# A nanobody against a Carboxydocella anti-anti-sigma factor

The surface this nanobody covers is a helical face with neighbouring loops, where greasy side chains sit beside acidic ones. It belongs to an anti-anti-sigma factor from Carboxydocella.

Target sequence: MLQVEKERLGERALIKISGALDLGTADAFKQQLVPLLLGETEVVFNFCGVKFIDSTGMGAVLDFLEELTLLGVTVTGWEIGPTLFEILQLLGMVVPAENGWVLKATDKEIPLALVCRDQ

Starting nanobody: QVQLQESGGGLVQAGGSLRLSCAASGRTDSIFAMGWFRQAPGKEREFVAAIIWIIGYTKYVDSVKGRFTISRDNSKNTVYLEMNSLKPEDTAVYYCGASVEPGFGFSRESFYDYWGQGTQVTVSS

Modelled complex:
Amino acid sequence: MLQVEKERLGERALIKISGALDLGTADAFKQQLVPLLLGETEVVFNFCGVKFIDSTGMGAVLDFLEELTLLGVTVTGWEIGPTLFEILQLLGMVVPAENGWVLKATDKEIPLALVCRDQ
Amino acid sequence: QVQLQESGGGLVQAGGSLRLSCAASGRTDSIFAMGWFRQAPGKEREFVAAIIWIIGYTKYVDSVKGRFTISRDNSKNTVYLEMNSLKPEDTAVYYCGASVEPGFGFSRESFYDYWGQGTQVTVSS
């Protein structure tokens, strides 16, 4: 079961994702997110509630990053735990930065905050 | 440096099937994703399907969903496009592309760094 919730974080929106990201939930992830992003320009994603993610779920998240650009939405941070961090490292997308880590994909860099206890 | 070679194109009647192959050689350990694009006469090259190599995620253009399947054979560094229920509008030169940089935007030509020379698929009515 997948849930996506929006909270206000000052001028930005905090998008909290929980449950499972897999073949059974990948479409629901995209469908739940688009309405929440209408009218938003900057968002932070929080993945602390994600208890399971597989290759289909990871691909759906990555694929959706392209759609966010088309919607005019800037992702200013990902809040993640050790398991998701390790997956991103295996994909070659984690780069050290002065104040921590960034997700680097194509020509974009998104700050990563390693703040969740689990992933 | 990655070299790509497509094969499997040909002439087929509408409703028929074809399987395209794209064999990668060279520095294949650097491949992040591979994709298929097609170009009909007088049109721009359009996205058909892609696969992220390590995790197996696949993406399709809406017009081919349910009819085409992209897959990989890791032991041969080869990507396949199984095309079923072919229609005359599927007629095009099909190109294989490969990206060696992690990223997203898999439906864009600019994401792919290396290209094959293409294979012709012709679907007669």

Numbering runs sequentially along each chain and follows no antibody scheme. Every structure and outcome here is computed, and none is measured.

At the start, the binder's CDR1 touches target Met93, while CDR2 lies against target Ser55, Gly59, Ala60, Asp63 and Leu91. CDR3 reaches from the helix around target Glu66 to the loop carrying Thr106. Each variant is built on the current lead, the best design so far, and judged against it.

## S99K

Q: If the binder carried S99K, would its predicted binding get stronger?

A: Yes, it would. In CDR3, Ser99 makes no lasting contact, whereas Lys99 hydrogen-bonds to target Thr106, presumably thanks to its longer reach. Binder Phe106 also settles against target Leu62. This variant becomes the current lead.

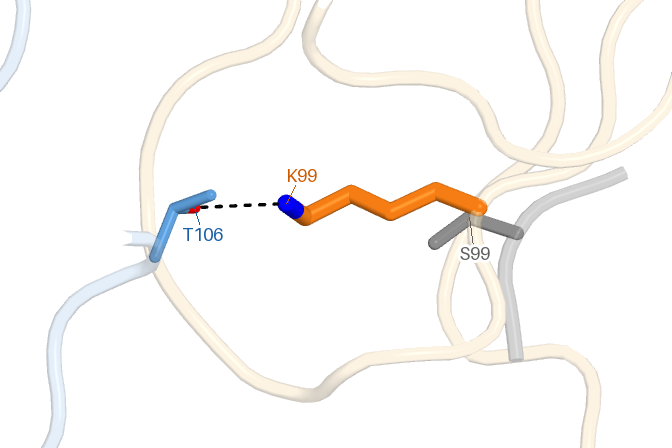
S99K beside target Thr106, with the old side chain in gray, the new one in orange and target residues in blue. Throughout, dashed lines are the polar contacts of just the one model drawn; some don't hold up in repeat predictions, and the text doesn't count them.

## G105D

Q: What consequence does G105D have for binding?

A: Predicted binding becomes weaker. Gly105 in CDR3 only grazes target Glu66, and aspartate puts a second negative charge beside it. Binder Lys59 gains a salt bridge to that glutamate, but binder Phe106 leaves target Leu62. Repulsion may contribute, as may the loss of glycine's compactness and flexibility. The lead is unchanged.

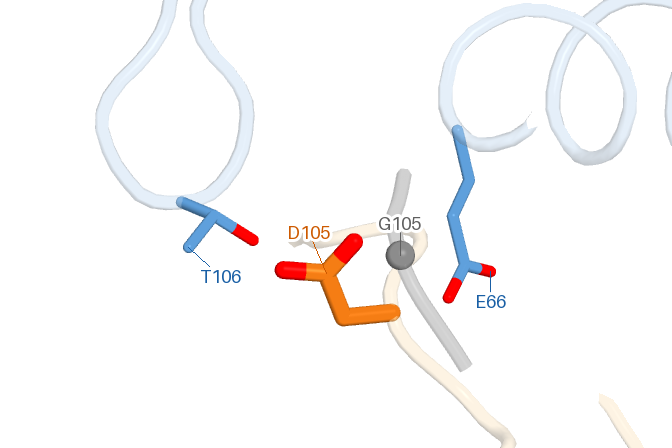
G105D with target Glu66 and Thr106.

## F32V

Q: Any binding penalty from F32V?

A: Yes, a large one is predicted. In the current lead, Phe32 of CDR1 rests on target Leu91. With valine, the complex cannot be placed reliably, so its contacts are unknown. The shorter side chain plausibly fails to reach this hydrophobic patch. Phe32 stays.

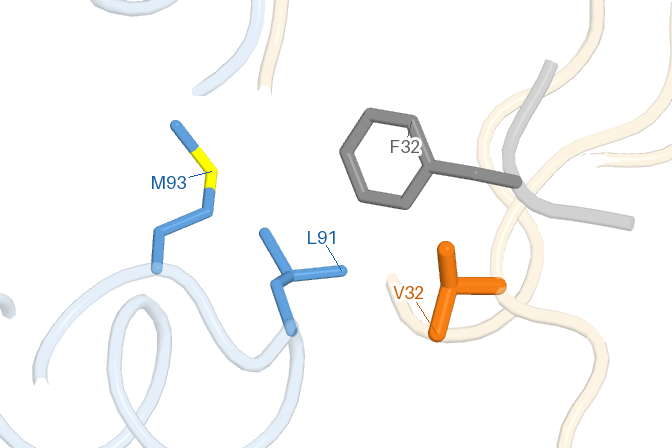
F32V with target Leu91 and Met93.

## I55L, F104I and F111D

Q: Would I55L, F104I and F111D together strengthen predicted binding?

A: Yes, greatly. In CDR2, Leu55 keeps isoleucine's contacts with target Ser55 and Met58 and adds Leu91. In CDR3, Ile104 retains phenylalanine's packing on target Leu62, Leu65 and Ala105 and adds Glu66 and Met93. It also gains backbone-to-backbone hydrogen bonds with target Lys104 and Thr106, suggesting that the smaller side chain lets the main chains meet.

Binder Asp111 trades phenylalanine's packing on target Glu66 for a hydrogen bond to Thr106, though its charge now lies near that glutamate. Elsewhere, binder Lys59 and Arg108 form salt bridges with target Glu66 and Asp107, respectively. No single substitution can take the credit, and all three enter the lead.

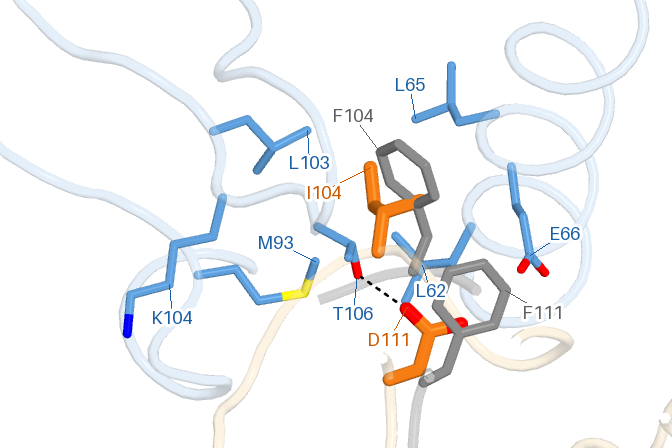
F104I and F111D with target Leu62, Leu65, Glu66, Met93, Leu103, Lys104 and Thr106.

## G105Y

Q: What does G105Y do to binding?

A: It weakens it in the model. Where glycine hardly meets the target, Tyr105 lies against target Glu66, Thr69 and Thr106 and hydrogen-bonds to Thr69. However, neighbouring binder Ile104 loses its packing on target Met93 and its hydrogen bonds to Thr106. Since aspartate also disturbed a neighbour, this loop probably needs glycine to sit properly. Gly105 is kept.

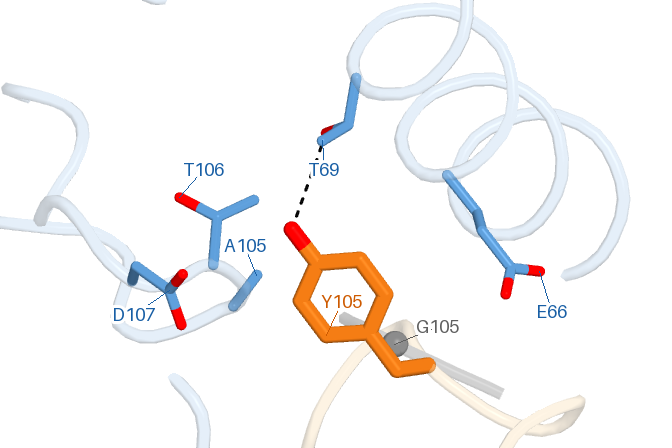
G105Y with target Glu66, Thr69, Ala105, Thr106 and Asp107.

## I52T

Q: Is there a binding cost to I52T?

A: Yes, a heavy predicted cost. Ile52 in CDR2 only brushes target Gly59 and Leu62, yet the smaller, polar threonine leaves no trustworthy model of the complex. Such light contacts do not explain the drop. The lead keeps isoleucine.

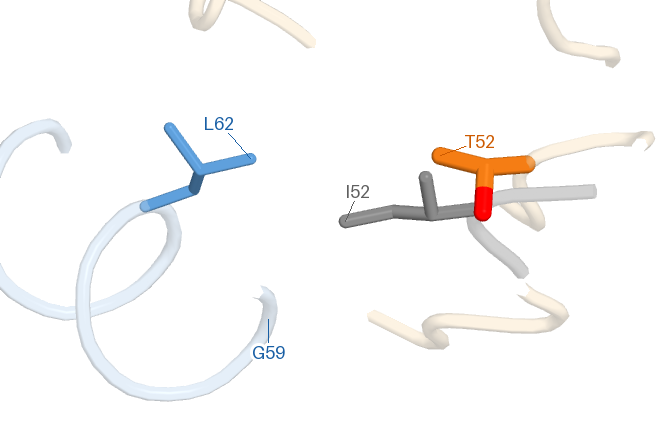
I52T with target Gly59 and Leu62.

## I52V

Q: With I52V, would the binder be expected to hold more tightly?

A: No, far more weakly. Valine loses isoleucine's light touch on the target. Binder Phe32 and Ile104 also come off target Met93, and binder Phe106 leaves target Glu66. Valine is nonpolar, so polarity cannot account for both results at this position. Ile52 may instead brace the surrounding loops through its exact size, and it stays.

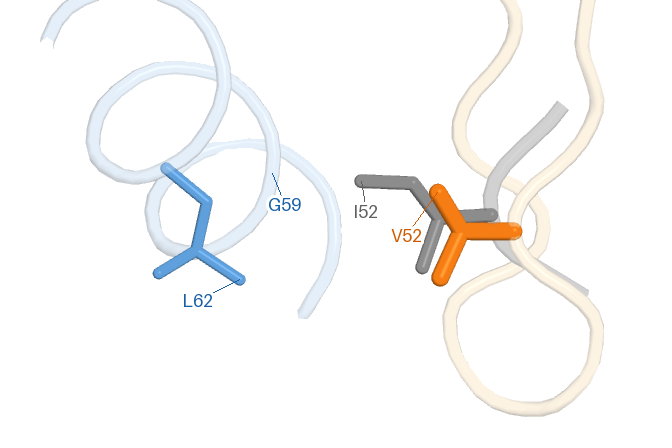
I52V with target Gly59 and Leu62.

## D29F, E109L and D111Y

Q: How does binding respond to D29F, E109L and D111Y together?

A: It is predicted to weaken. Binder positions 29 (CDR1) and 109 (CDR3) have no stable contact before or after. Tyr111 removes the like charge near target Glu66 but forfeits the hydrogen bond to Thr106. Binder Lys59 loses its salt bridge to target Glu66, and binder Ile104 leaves target Met93 and shifts a backbone pairing from Thr106 to Ala105. The blame cannot be divided, and none of the three is kept.

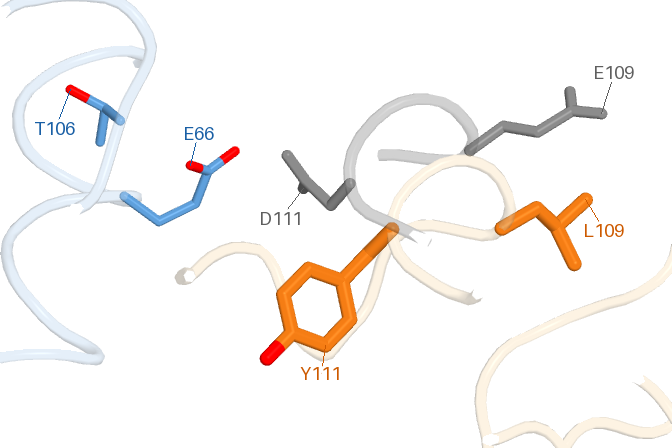
D111Y and E109L with target Glu66 and Thr106.

## Y57N

Q: Does Y57N carry a binding penalty?

A: Yes, a severe one in the prediction. Tyr57 of CDR2 covers target Thr56, Gly59, Ala60 and Asp63 and hydrogen-bonds to Lys30 and Asp63. With asparagine, the binder's placement becomes uncertain. Small helix residues such as glycine and alanine offer a flat bed for a ring, which a short amide probably cannot cover. Tyrosine remains.

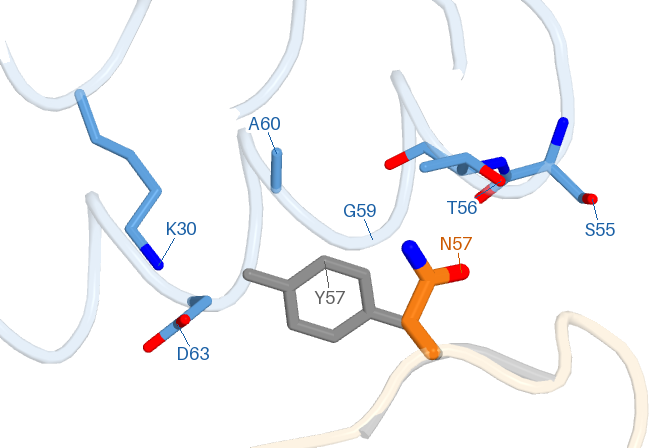
Y57N laid onto the earlier design's pose, with target Lys30, Ser55, Thr56, Gly59, Ala60 and Asp63.

## L55I, K99D and E109L

Q: If the binder took on L55I, K99D and E109L, would modelled binding improve?

A: No, it would fall sharply. Ile55 gives up leucine's packing on target Met58 and its backbone hydrogen bond to Ser55. Asp99 lacks even lysine's faint contact with target Thr106, and binder position 109 still makes no regular contact. Binder Phe32 and Ile104 both lose target Met93, and Ile104 loses its backbone pairing with target Thr106. The substitutions cannot be judged separately, and all are dropped.

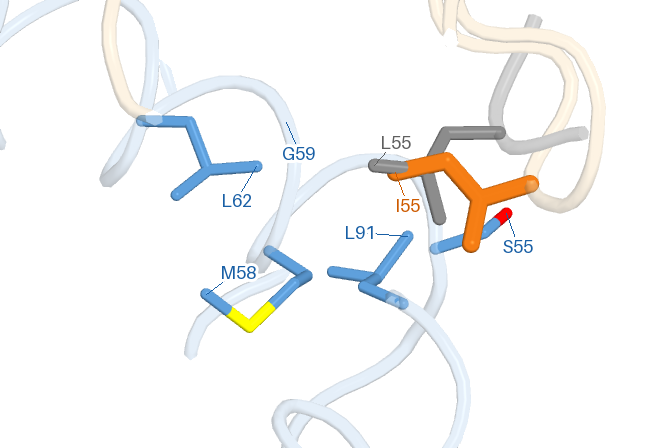
L55I with target Ser55, Met58, Gly59, Leu62 and Leu91.

## Y57F

Q: What effect does Y57F have on binding?

A: Computed binding becomes weaker. The ring still lies on target Gly59, Ala60 and Asp63, but without a hydroxyl it cannot hydrogen-bond to Lys30 or Asp63. Its packing on target Thr56 goes too, as does binder Ile104's on target Met93. The loss is milder than with asparagine, suggesting that ring and hydroxyl each contribute. The lead stands.

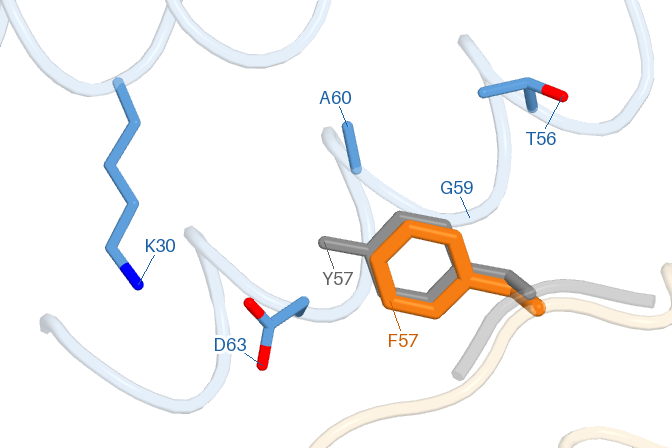
Y57F with target Lys30, Thr56, Gly59, Ala60 and Asp63.

## Y57S

Q: Any price to pay in binding for Y57S?

A: Yes, the predicted price is steep. Serine exchanges all of tyrosine's contacts for a hydrogen bond to the backbone of target Ser55, while binder Leu55 loses its own bond to that residue. A hydroxyl apparently does little without a ring to cover the helix and carry it outward. Tyr57 is retained.

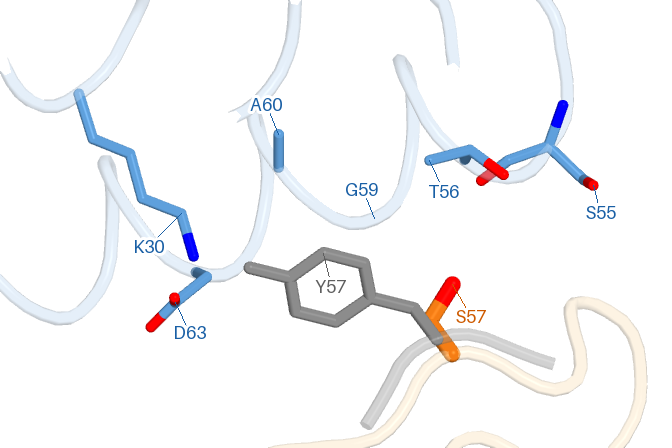
Y57S with target Lys30, Ser55, Thr56, Gly59, Ala60 and Asp63.

## I52W, G105R and S110Q

Q: Would I52W, G105R and S110Q together tighten predicted binding?

A: No, they would weaken it greatly. Beforehand, binder Ile52 skims target Gly59 and Leu62, binder Gly105 skims target Glu66 and Thr106, and Ser110 in CDR3 has no consistent contact. Afterward, there is no dependable arrangement to inspect. Tryptophan and arginine add bulk at positions already shown to be sensitive, but the cause is not isolated. The lead is unchanged.

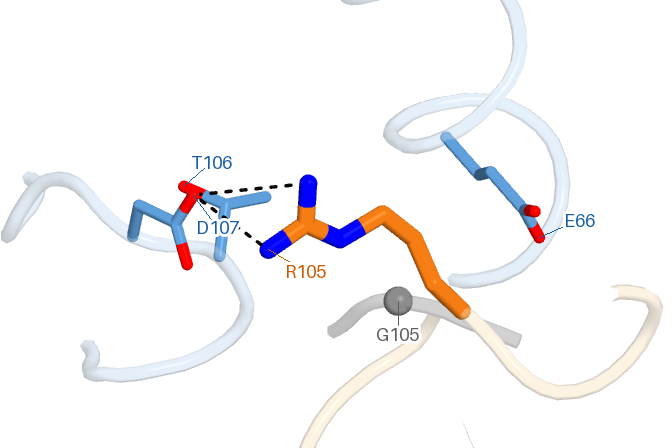
G105R with target Glu66, Thr106 and Asp107.

## W53I

Q: What follows for binding from W53I?

A: Predicted binding becomes stronger. Neither tryptophan nor isoleucine at this CDR2 position stays in touch with the target, so contacts do not explain the gain. An indirect effect on the loop's shape is possible. Ile53 joins the lead.

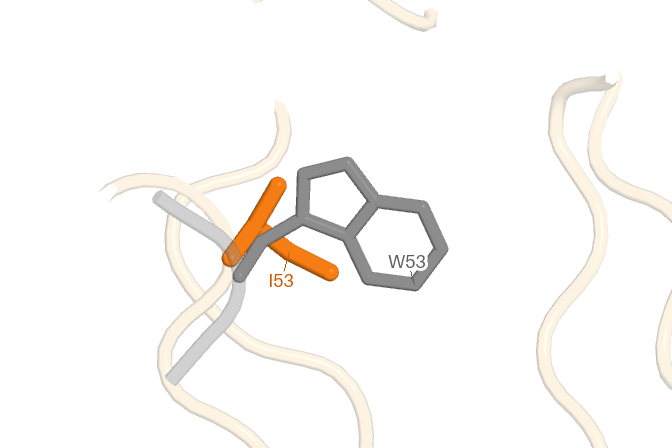
W53I, with no target residue close enough to be drawn.

## S110Y

Q: Any binding penalty from S110Y?

A: None; the model gives a bonus. Binder Ser110 scarcely reaches target Thr106, whereas tyrosine packs against Thr106 and Asp107 and hydrogen-bonds to Asp107. A long ring with a polar tip seems to suit this polar loop. The gain comes even though binder Tyr57 loses its bond to target Lys30. Tyr110 is carried forward.

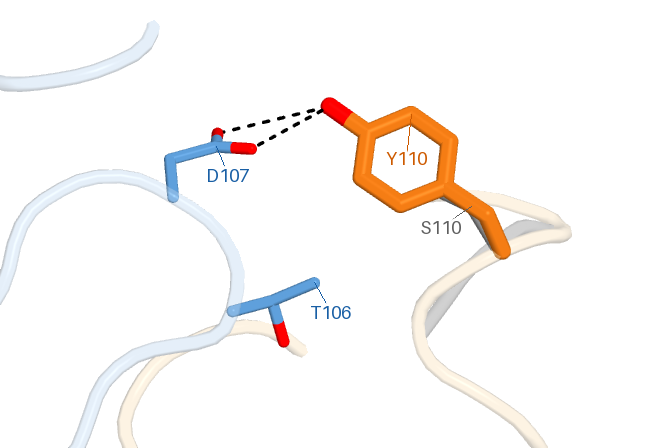
S110Y with target Thr106 and Asp107.

## Y57F, I104T and R108K

Q: If the binder carried Y57F, I104T and R108K, would predicted binding rise?

A: No, it would drop a long way, with no credible docking left. Phe57 lacks the hydroxyl that bonds to target Asp63. Thr104 puts a polar group where isoleucine nestles among target Leu62, Leu65, Met93 and Leu103. Lys108 keeps the charge but changes the shape of a CDR3 arginine that touches target Leu70 and pairs with Asp107. Y57F alone cost less in an earlier lead, so the others probably add harm, in unknown shares. None is adopted.

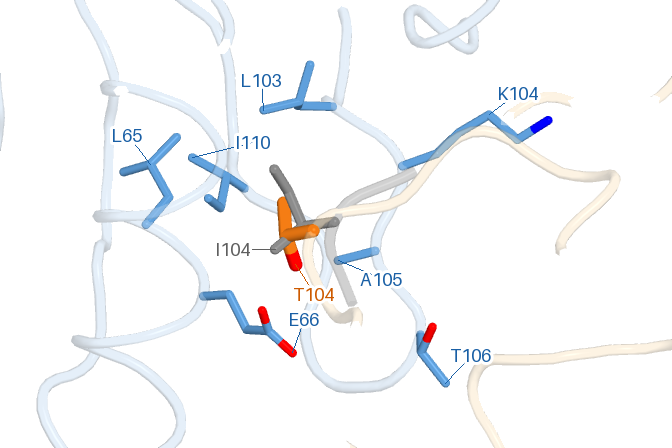
I104T laid onto the earlier design's pose, with target Leu65, Glu66, Leu103, Lys104, Ala105, Thr106 and Ile110.

## Y57L

Q: What consequence does Y57L have for binding?

A: Modelled binding becomes far weaker. Tyrosine spans target Thr56, Gly59, Ala60 and Asp63, and with leucine the complex is too uncertain to read. Leucine is hydrophobic but has neither a flat face nor a hydroxyl, so greasiness alone appears insufficient. Tyr57 stays.

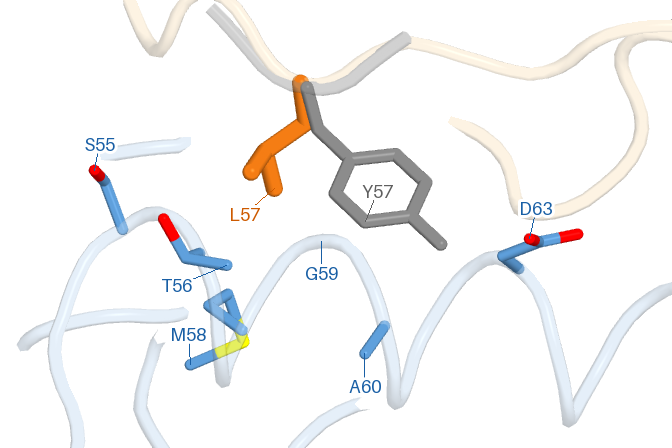
Y57L laid onto the earlier design's pose, with target Ser55, Thr56, Met58, Gly59, Ala60 and Asp63.

## What this target wants

The best design carries W53I, I55L, S99K, F104I, S110Y and F111D. Its interface is confidently modelled, and it is predicted to bind far better than the start.

Final sequence: QVQLQESGGGLVQAGGSLRLSCAASGRTDSIFAMGWFRQAPGKEREFVAAIIIILGYTKYVDSVKGRFTISRDNSKNTVYLEMNSLKPEDTAVYYCGAKVEPGIGFSREYDYDYWGQGTQVTVSS

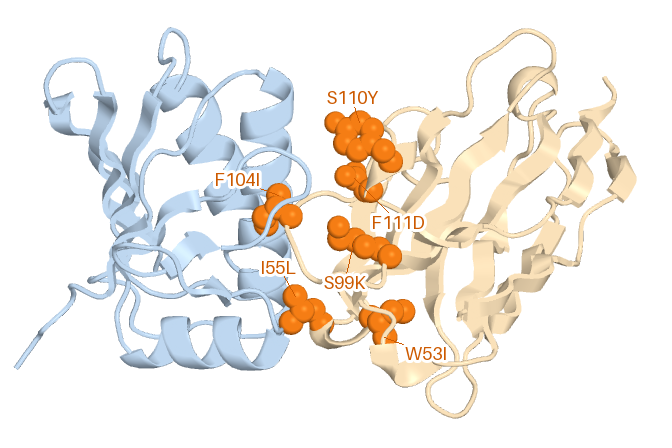
The whole final complex, with the target in pale blue, the binder in pale orange and the side chains that differ from the start as orange spheres.

Along the target's helix, the predictions favor tyrosine at binder position 57, with its ring over target Gly59 and Ala60 and its hydroxyl at Asp63. Binder Lys59, never varied, complements target Asp63 and Glu66.

The hydrophobic patches are served by binder Phe32 on target Met93, binder Leu55 on target Met58, and binder Ile104 among target Leu62, Leu65 and Met93, where it also pairs backbones with the target's loop. Leu55 and Ile104 are supported only as part of a group with Asp111.

Around target Thr106 and Asp107, the predictions favor side chains that can hydrogen-bond, most clearly binder Lys99 and Tyr110, accompanied by Arg108 and Asp111. Away from the contacts, they prefer isoleucine to tryptophan at binder position 53.

They disfavor replacing binder Tyr57, shrinking binder Phe32 or Ile52, and adding a side chain at binder Gly105. Those last two positions hardly touch the target, yet changing either can cost contacts elsewhere.